# Mutating a nanobody against an IS110-like transposase domain

The target was a transposase IS110-like N-terminal domain-containing protein from Oscillospiraceae: MNPLYVGIDISSSSNVVYFMKPDGTKHSCFPVSNSLDGARLLSNRIVSAITSESLTDLIIGLEATSVYGDSLVCFLREDGNLAPYNKKIHSIPTRLKSSWMLT

The starting binder was a 121-residue nanobody: QVQLVESGGGLVQAGGSLRLSCAASGFTVSTDNMYWYRQAPGKEREWVAAIYRDDDETRYADSVKGRFTISRDNAKNTVYLQMNSLKPEDTAVYYCNVYYQSGSDDGERYWGQGTQVTVSA

Predicted complex (target, then binder):
Amino acid sequence: MNPLYVGIDISSSSNVVYFMKPDGTKHSCFPVSNSLDGARLLSNRIVSAITSESLTDLIIGLEATSVYGDSLVCFLREDGNLAPYNKKIHSIPTRLKSSWMLT
Amino acid sequence: QVQLVESGGGLVQAGGSLRLSCAASGFTVSTDNMYWYRQAPGKEREWVAAIYRDDDETRYADSVKGRFTISRDNAKNTVYLQMNSLKPEDTAVYYCNVYYQSGSDDGERYWGQGTQVTVSA
């Protein structure tokens, strides 16, 4: 398993996305809007990072129980753009989410 | 300019085999991840197979695992999809795809025109 780690901090207006490499170092951090355009941007950025870092797997952590998180999870699960990467999507408790995103 | 041209589709009876080809130009197939997708009528395009650039690792959708094999021929700059034990549910337009990334810039996905595969009962 050689994953890109994606942490998503969900809010009502926008989301902050963190990419982390398998060695624990930060790749990037950027906002995405809470819209279909934001979800498509996130999908494209994932493919860009996973390709450039020669990774093959995808681990995504976010709050799946919020209204905004539920929509994004649905999009990411069904996104054929991400299907090749053996993606796993996890609901992260708020306490652990902060730890994930700060690393 | 990156271009992909699929060929090898056709009509085949269930249990039969076909080999699809994807001829690439404007880039070298050995240096980029290559993918096959398919789209059945009235359905969304779905991923079928991948071959990764670094160690030629391959992956397959569960629905085709054990029946389909992706490969590449660097001398011909071509990617193949060998499809065995075909089923009617494999009927679709098959597309090859590359996510091409030049230098430090964000890359782009390029698609071929597709090739029709029809599997009769």

The target site comprised a helical stretch from Asn44 to Ser52, the following loop and strand through Asp57, and a patch from Gly80 to Asn86. The nanobody met it with all three CDR loops and framework residues Tyr37 and Trp47. Numbering is sequential along each chain rather than following an antibody scheme.

All structures here were computed, not measured, so every binding effect is a prediction. Each mutant was built from and compared with the template, the best design up to that point.

## 1. p.Asp54Ile, p.Glu57Trp and p.Asp106Glu

Our model estimated that these mutations greatly diminished binding. In CDR2, Asp54 had hydrogen-bonded to the target's Ser54 and Glu57 had grazed its Thr56, while Asp106 in CDR3 had brushed its Arg45 and Ser48. The mutant could not be placed reliably. Two hydrophobic side chains may have suited this polar edge poorly.

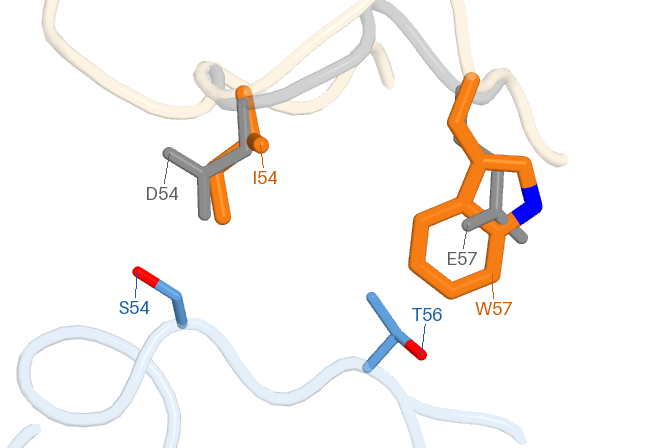
p.Glu57Trp and p.Asp54Ile overlaid on the template's pose near target Ser54 and Thr56, with old side chains gray, new ones orange and target residues blue. Only one of the repeated predictions is pictured each time, with dashes for its possible hydrogen bonds; the text follows the consensus of the predictions, so the two can differ.

## 2. p.Tyr35Trp and p.Glu57His

Per the model, binding moved sharply downward with this pair, and no dependable pose emerged. Tyr35 in CDR1 had packed against target Pro84 and Tyr85 and hydrogen-bonded to the latter. Tryptophan is larger and lacks the hydroxyl, so it may have fitted badly, although the change at the lightly engaged Glu57 could also have contributed.

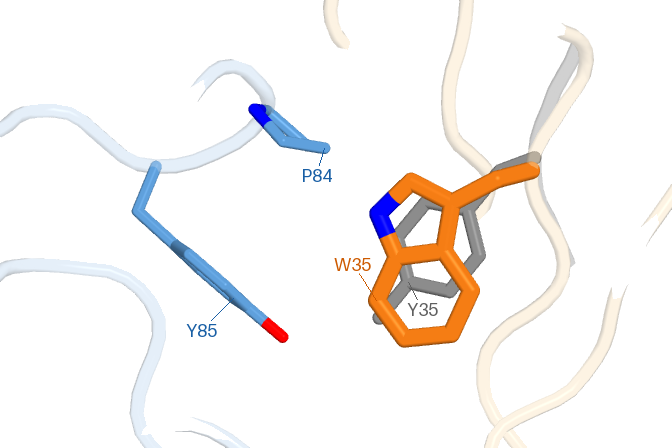
p.Tyr35Trp beside target Pro84 and Tyr85.

## 3. p.Asp106Tyr and p.Arg109Asp

These CDR3 mutations severely compromised predicted affinity, leaving the pose uncertain. Asp106 had made only glancing contact, whereas Arg109 had hydrogen-bonded to the backbone and side chain of target Asn81. A short, negative aspartate probably could not replace those contacts.

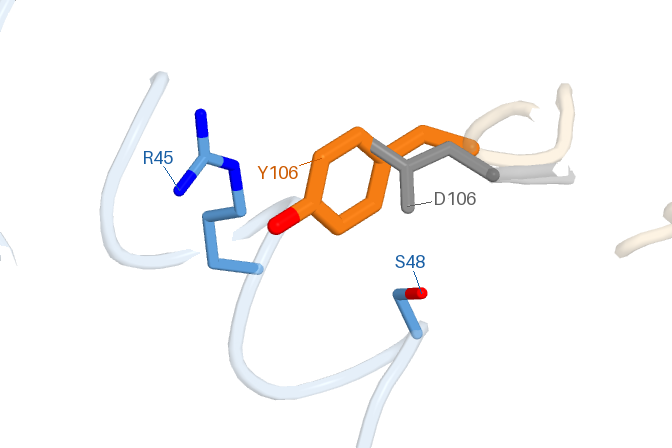
p.Asp106Tyr overlaid on the template's pose near target Arg45 and Ser48.

## 4. p.Asp54Ser and p.Arg109Trp

In the modelled complex, this pair was affinity-enhancing, and the mutant became the template. Binder Ser54 gave up the aspartate's hydrogen bond and only skimmed target Ser54 and Thr56. Trp109 traded arginine's hydrogen bonds for packing against target Val47 and Asn81, suggesting that a broad ring suited this partly nonpolar surface.

Elsewhere, Tyr99 gained packing and hydrogen bonding with target Asn44, and Asp106 formed a salt bridge with target Arg45. Neither mutation could be credited alone.

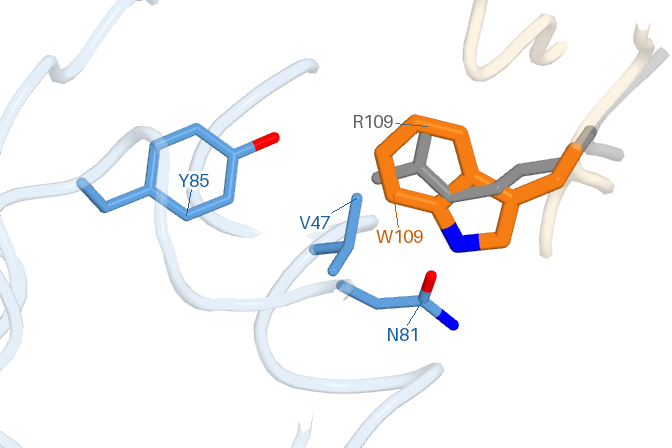
p.Arg109Trp beside target Val47, Asn81 and Tyr85.

## 5. p.Arg59Leu and p.Tyr99Phe

Predicted binding with these mutations worsened greatly, and the binder had no convincing placement. Arg59 in CDR2 had formed a salt bridge with target Asp57 and hydrogen bonds to the backbone of target Thr56 and Pro84. Leucine's side chain can do neither. Phenylalanine kept the ring at CDR3 position 99 but lacked the hydroxyl for bonding to target Asn44, so polar contacts were at stake in both places.

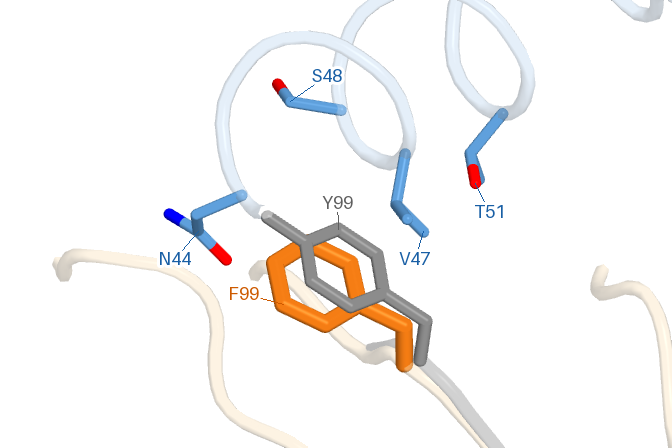
p.Tyr99Phe overlaid on the template's pose near target Asn44, Val47, Ser48 and Thr51.

## 6. p.Arg53His and p.Gly107Thr

The upshot for this mutant was far weaker predicted binding, without a trustworthy pose. Arg53 in CDR2 had hydrogen-bonded to target Ser54 and the backbone of target Thr51, which histidine may have been too short to reach. Gly107 had just touched target Asn44, and a branched side chain could have crowded CDR3 there.

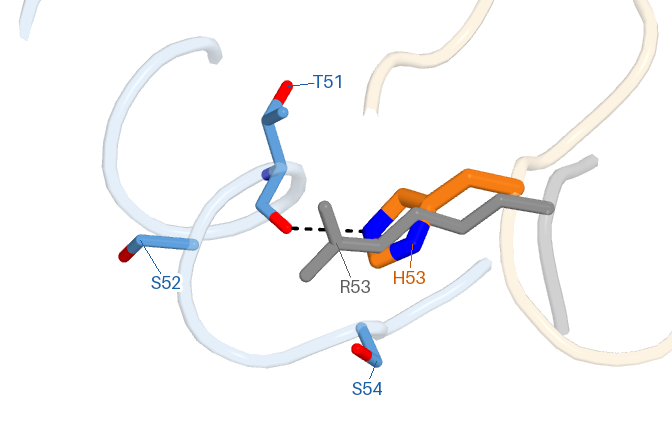
p.Arg53His beside target Thr51, Ser52 and Ser54.

## 7. p.Asp106Gln and p.Gly107His

Our model estimated that these mutations diminished binding drastically, and it found no reliable arrangement. Glutamine removed the charge that had paired with target Arg45, while histidine put a ring where glycine had skimmed target Asn44. Glycine permits close approach and unusual backbone angles, either of which may have mattered.

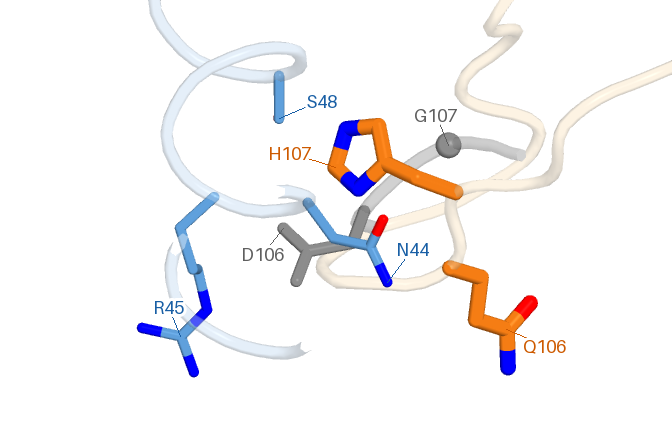
p.Asp106Gln and p.Gly107His beside target Asn44, Arg45 and Ser48.

## 8. p.Tyr52His, p.Asp106Ser and p.Gly107Leu

Per the model, binding fell far below the template's, with the pose unresolved. Tyr52 in CDR2 had packed against target Thr56 and Tyr85 and hydrogen-bonded to the backbone of target Pro84. Histidine offered a smaller, more polar ring. The mutant also lacked the salt-bridging Asp106 and the flexible Gly107, so the cause remained open.

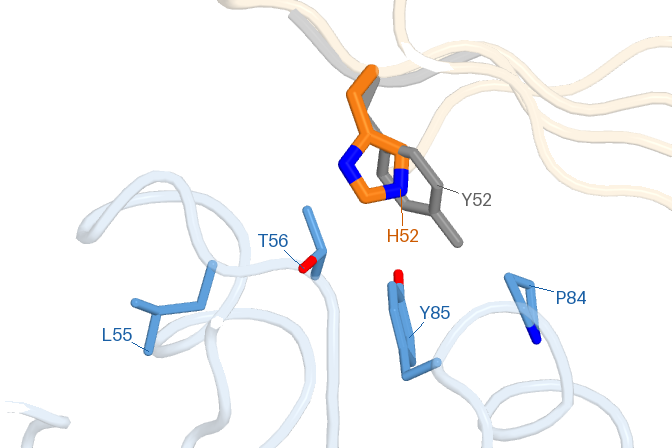
p.Tyr52His overlaid on the template's pose near target Leu55, Thr56, Pro84 and Tyr85.

## 9. p.Tyr52Asn and p.Tyr99Val

These mutations heavily compromised predicted affinity, and no credible pose was found. Tyr52 had rested on target Thr56 and Tyr85, and Tyr99 on target Asn44, Val47 and Ser48. Replacing both rings with short side chains probably sacrificed too much packing surface.

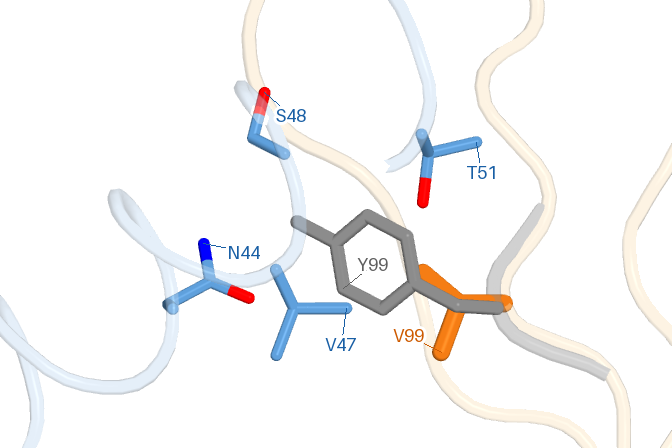
p.Tyr99Val overlaid on the template's pose near target Asn44, Val47, Ser48 and Thr51.

## 10. p.Gln101Leu and p.Asp106Thr

For the modelled complex, this CDR3 pair was an affinity-enhancing change, and it was carried forward. Gln101 had packed against and hydrogen-bonded to target Ser48. Leu101 lost that bond but spread across target Ser48, Thr51 and Ser52, whose small side chains plausibly left room for it along the helix.

Thr106 only brushed the target, so the salt bridge from this position to target Arg45 was apparently dispensable. The backbone of Asp105 gained a hydrogen bond to target Ser48.

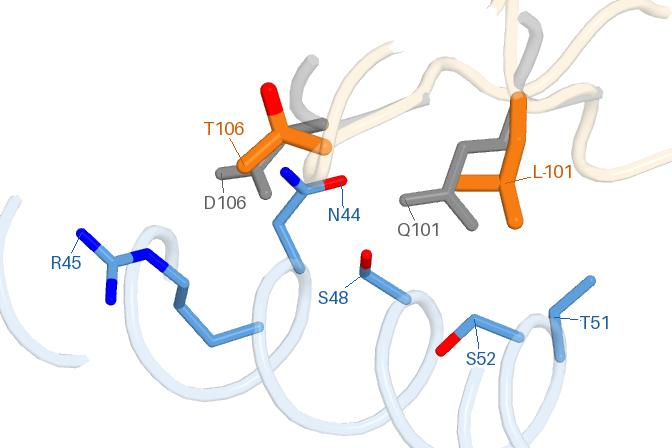
p.Gln101Leu and p.Asp106Thr beside target Asn44, Arg45, Ser48, Thr51 and Ser52.

## 11. p.Ser54Glu, p.Asp105Asn and p.Gly107Met

Predicted binding with this trio worsened steeply, and placement became unreliable. Binder Ser54 had made little contact, and Asp105 had bonded to target Ser48 through its backbone, which asparagine retains. The old contacts thus explained little, though methionine may have been too bulky where Gly107 had skirted target Asn44 and Ser48.

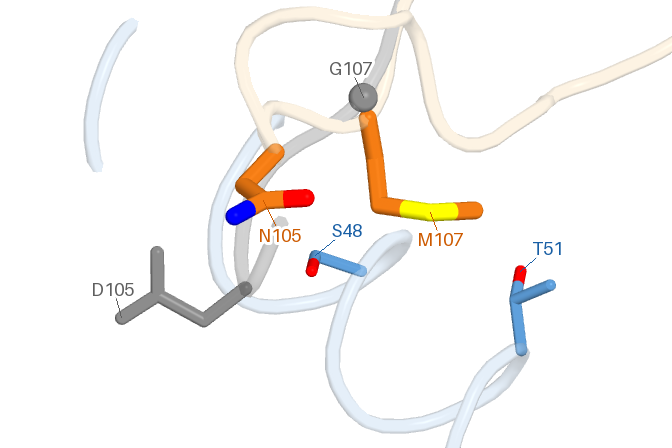
p.Gly107Met and p.Asp105Asn overlaid on the template's pose near target Ser48 and Thr51.

## 12. p.Arg59Ser and p.Leu101Met

The verdict here was much poorer predicted binding, with no secure pose. Methionine kept position 101 hydrophobic, but serine lacked the charge and reach with which Arg59 had engaged target Asp57 and nearby backbone. Together with mutant 5, this suggested that the arginine was an anchor.

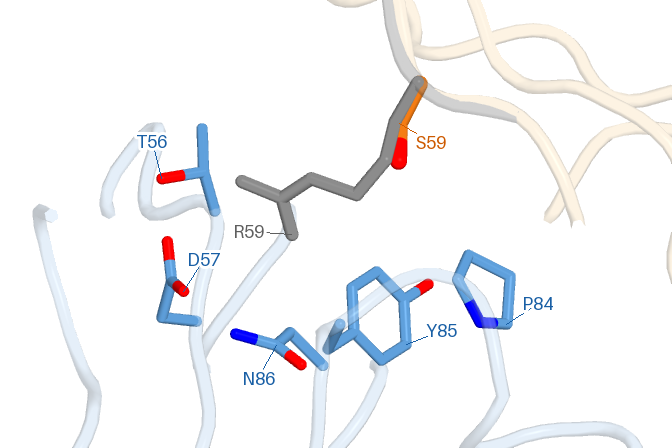
p.Arg59Ser overlaid on the template's pose near target Thr56, Asp57, Pro84, Tyr85 and Asn86.

## 13. p.Tyr52Phe, p.Tyr99Phe and p.Thr106Tyr

Our model estimated that these mutations boosted binding, making this mutant the template. Both phenylalanines kept the tyrosines' packing while losing their hydrogen bonds, so the rings seemed to matter more than the hydroxyls. Tyr106 replaced threonine's light touch with packing on target Asn44 and a backbone hydrogen bond to target Ser48.

Asp105 lost its own bond to target Ser48 but gained packing and a salt bridge with target Arg45. Binder Glu57 came near the like-charged target Asp57. Since Tyr106 and Phe99 had appeared in mutants 3 and 5, those setbacks more likely arose from p.Arg109Asp and p.Arg59Leu, although the templates differed.

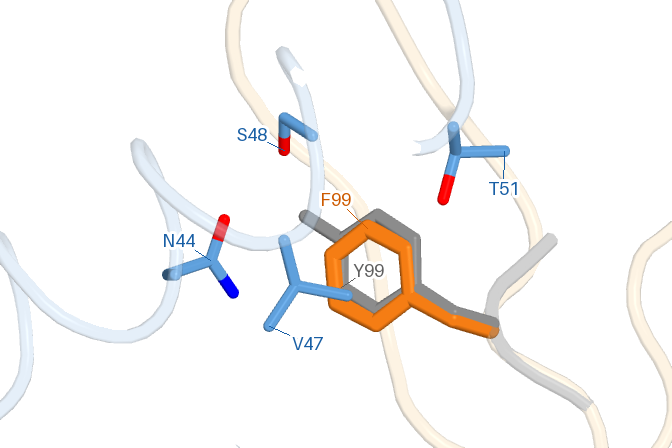
p.Tyr99Phe beside target Asn44, Val47, Ser48 and Thr51.

## 14. p.Val29Ser and p.Asp32Asn

Per the model, binding moved neither up nor down appreciably, and the template was kept. Neither CDR1 position made lasting contact with the target before or after, which probably explained the tolerance.

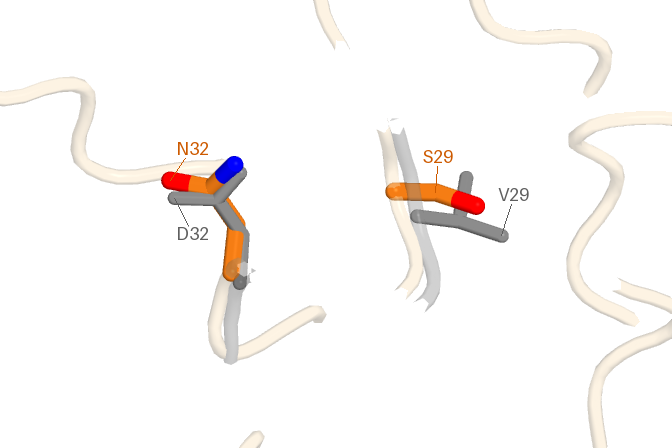
p.Val29Ser and p.Asp32Asn, with no target residue close enough to be drawn.

## 15. p.Ser54Lys and p.Ser104Gly

These mutations largely spared predicted affinity and were not carried forward. Lys54 reached further than serine, packing on target Asn2 and Ser54, while CDR3 position 104 still had no steady contact. Arg53 gained packing on target Ser54, and Asp105 regained its backbone bond to target Ser48. These extra contacts brought no clear predicted benefit.

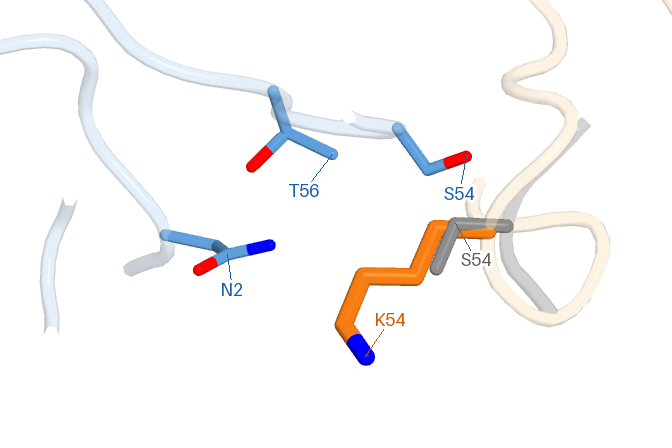
p.Ser54Lys beside target Asn2, Ser54 and Thr56.

## 16. p.Tyr35Arg and p.Phe99Leu

In the modelled complex, this pair was strongly affinity-reducing. Arg35 kept contact with target Pro84 and the hydrogen bond to target Tyr85, and added one to the backbone of target Asn81, but no longer packed on that tyrosine. Leu99 held target Val47 and Ser48 but lost Asn44.

Asp105 also lost its contacts with target Arg45. New packing of Ala50 on target Pro84 and relief of the like-charge pairing apparently could not offset those losses and the removal of two rings.

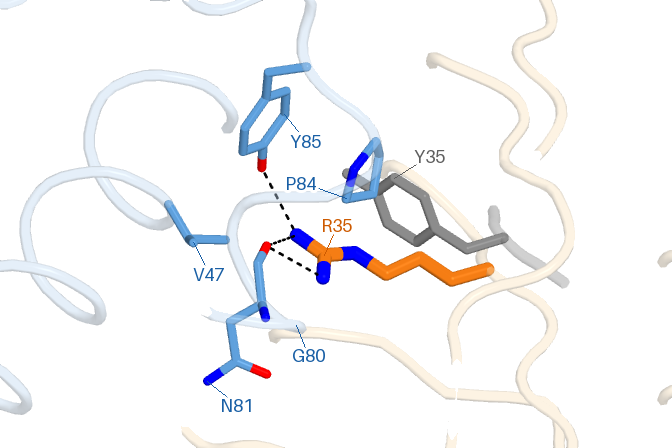
p.Tyr35Arg beside target Val47, Gly80, Asn81, Pro84 and Tyr85.

## The final design and what the target wants

Mutant 13 was the best overall, with a confidently modelled interface and far better predicted binding than the start. It carried p.Tyr52Phe, p.Asp54Ser, p.Tyr99Phe, p.Gln101Leu, p.Asp106Tyr and p.Arg109Trp: QVQLVESGGGLVQAGGSLRLSCAASGFTVSTDNMYWYRQAPGKEREWVAAIFRSDDETRYADSVKGRFTISRDNAKNTVYLQMNSLKPEDTAVYYCNVFYLSGSDYGEWYWGQGTQVTVSA

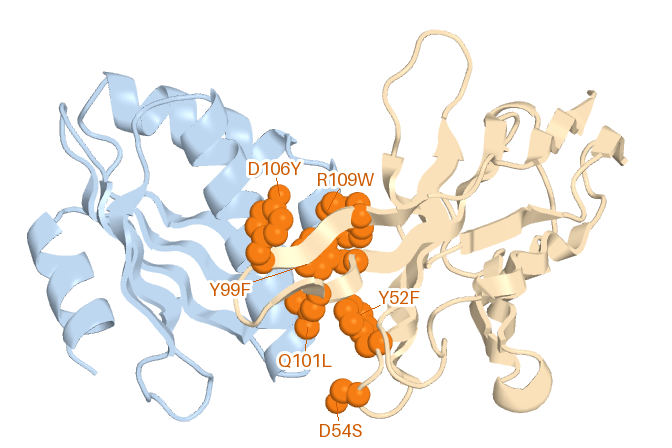
The final complex, with the target pale blue, the binder pale orange and side chains that differ from the start as orange spheres.

Because mutations always came in groups, each positional preference is an inference. Along the target's Asn44 to Ser52 helix, the predictions favored broad packing from binder Phe99, Leu101, Tyr106 and Trp109. Around its Gly80 to Tyr85 patch, they favored aromatic Tyr35 and Phe52, alongside the untested Tyr37 and Trp47.

The favored polar partners were long Arg53 for target Ser54, positive Arg59 for target Asp57 and negative Asp105 for target Arg45. Gly107, whose backbone finally hydrogen-bonded to target Asn44 and Ser48, appeared to need its small size. Binder positions 29, 32 and 104 tolerated the changes tried, and position 54 accepted serine or lysine.

The predictions argued against replacing Tyr35, Arg53 or Arg59, shrinking the rings at 52 and 99, placing an acid at 109, or adding a side chain at 107.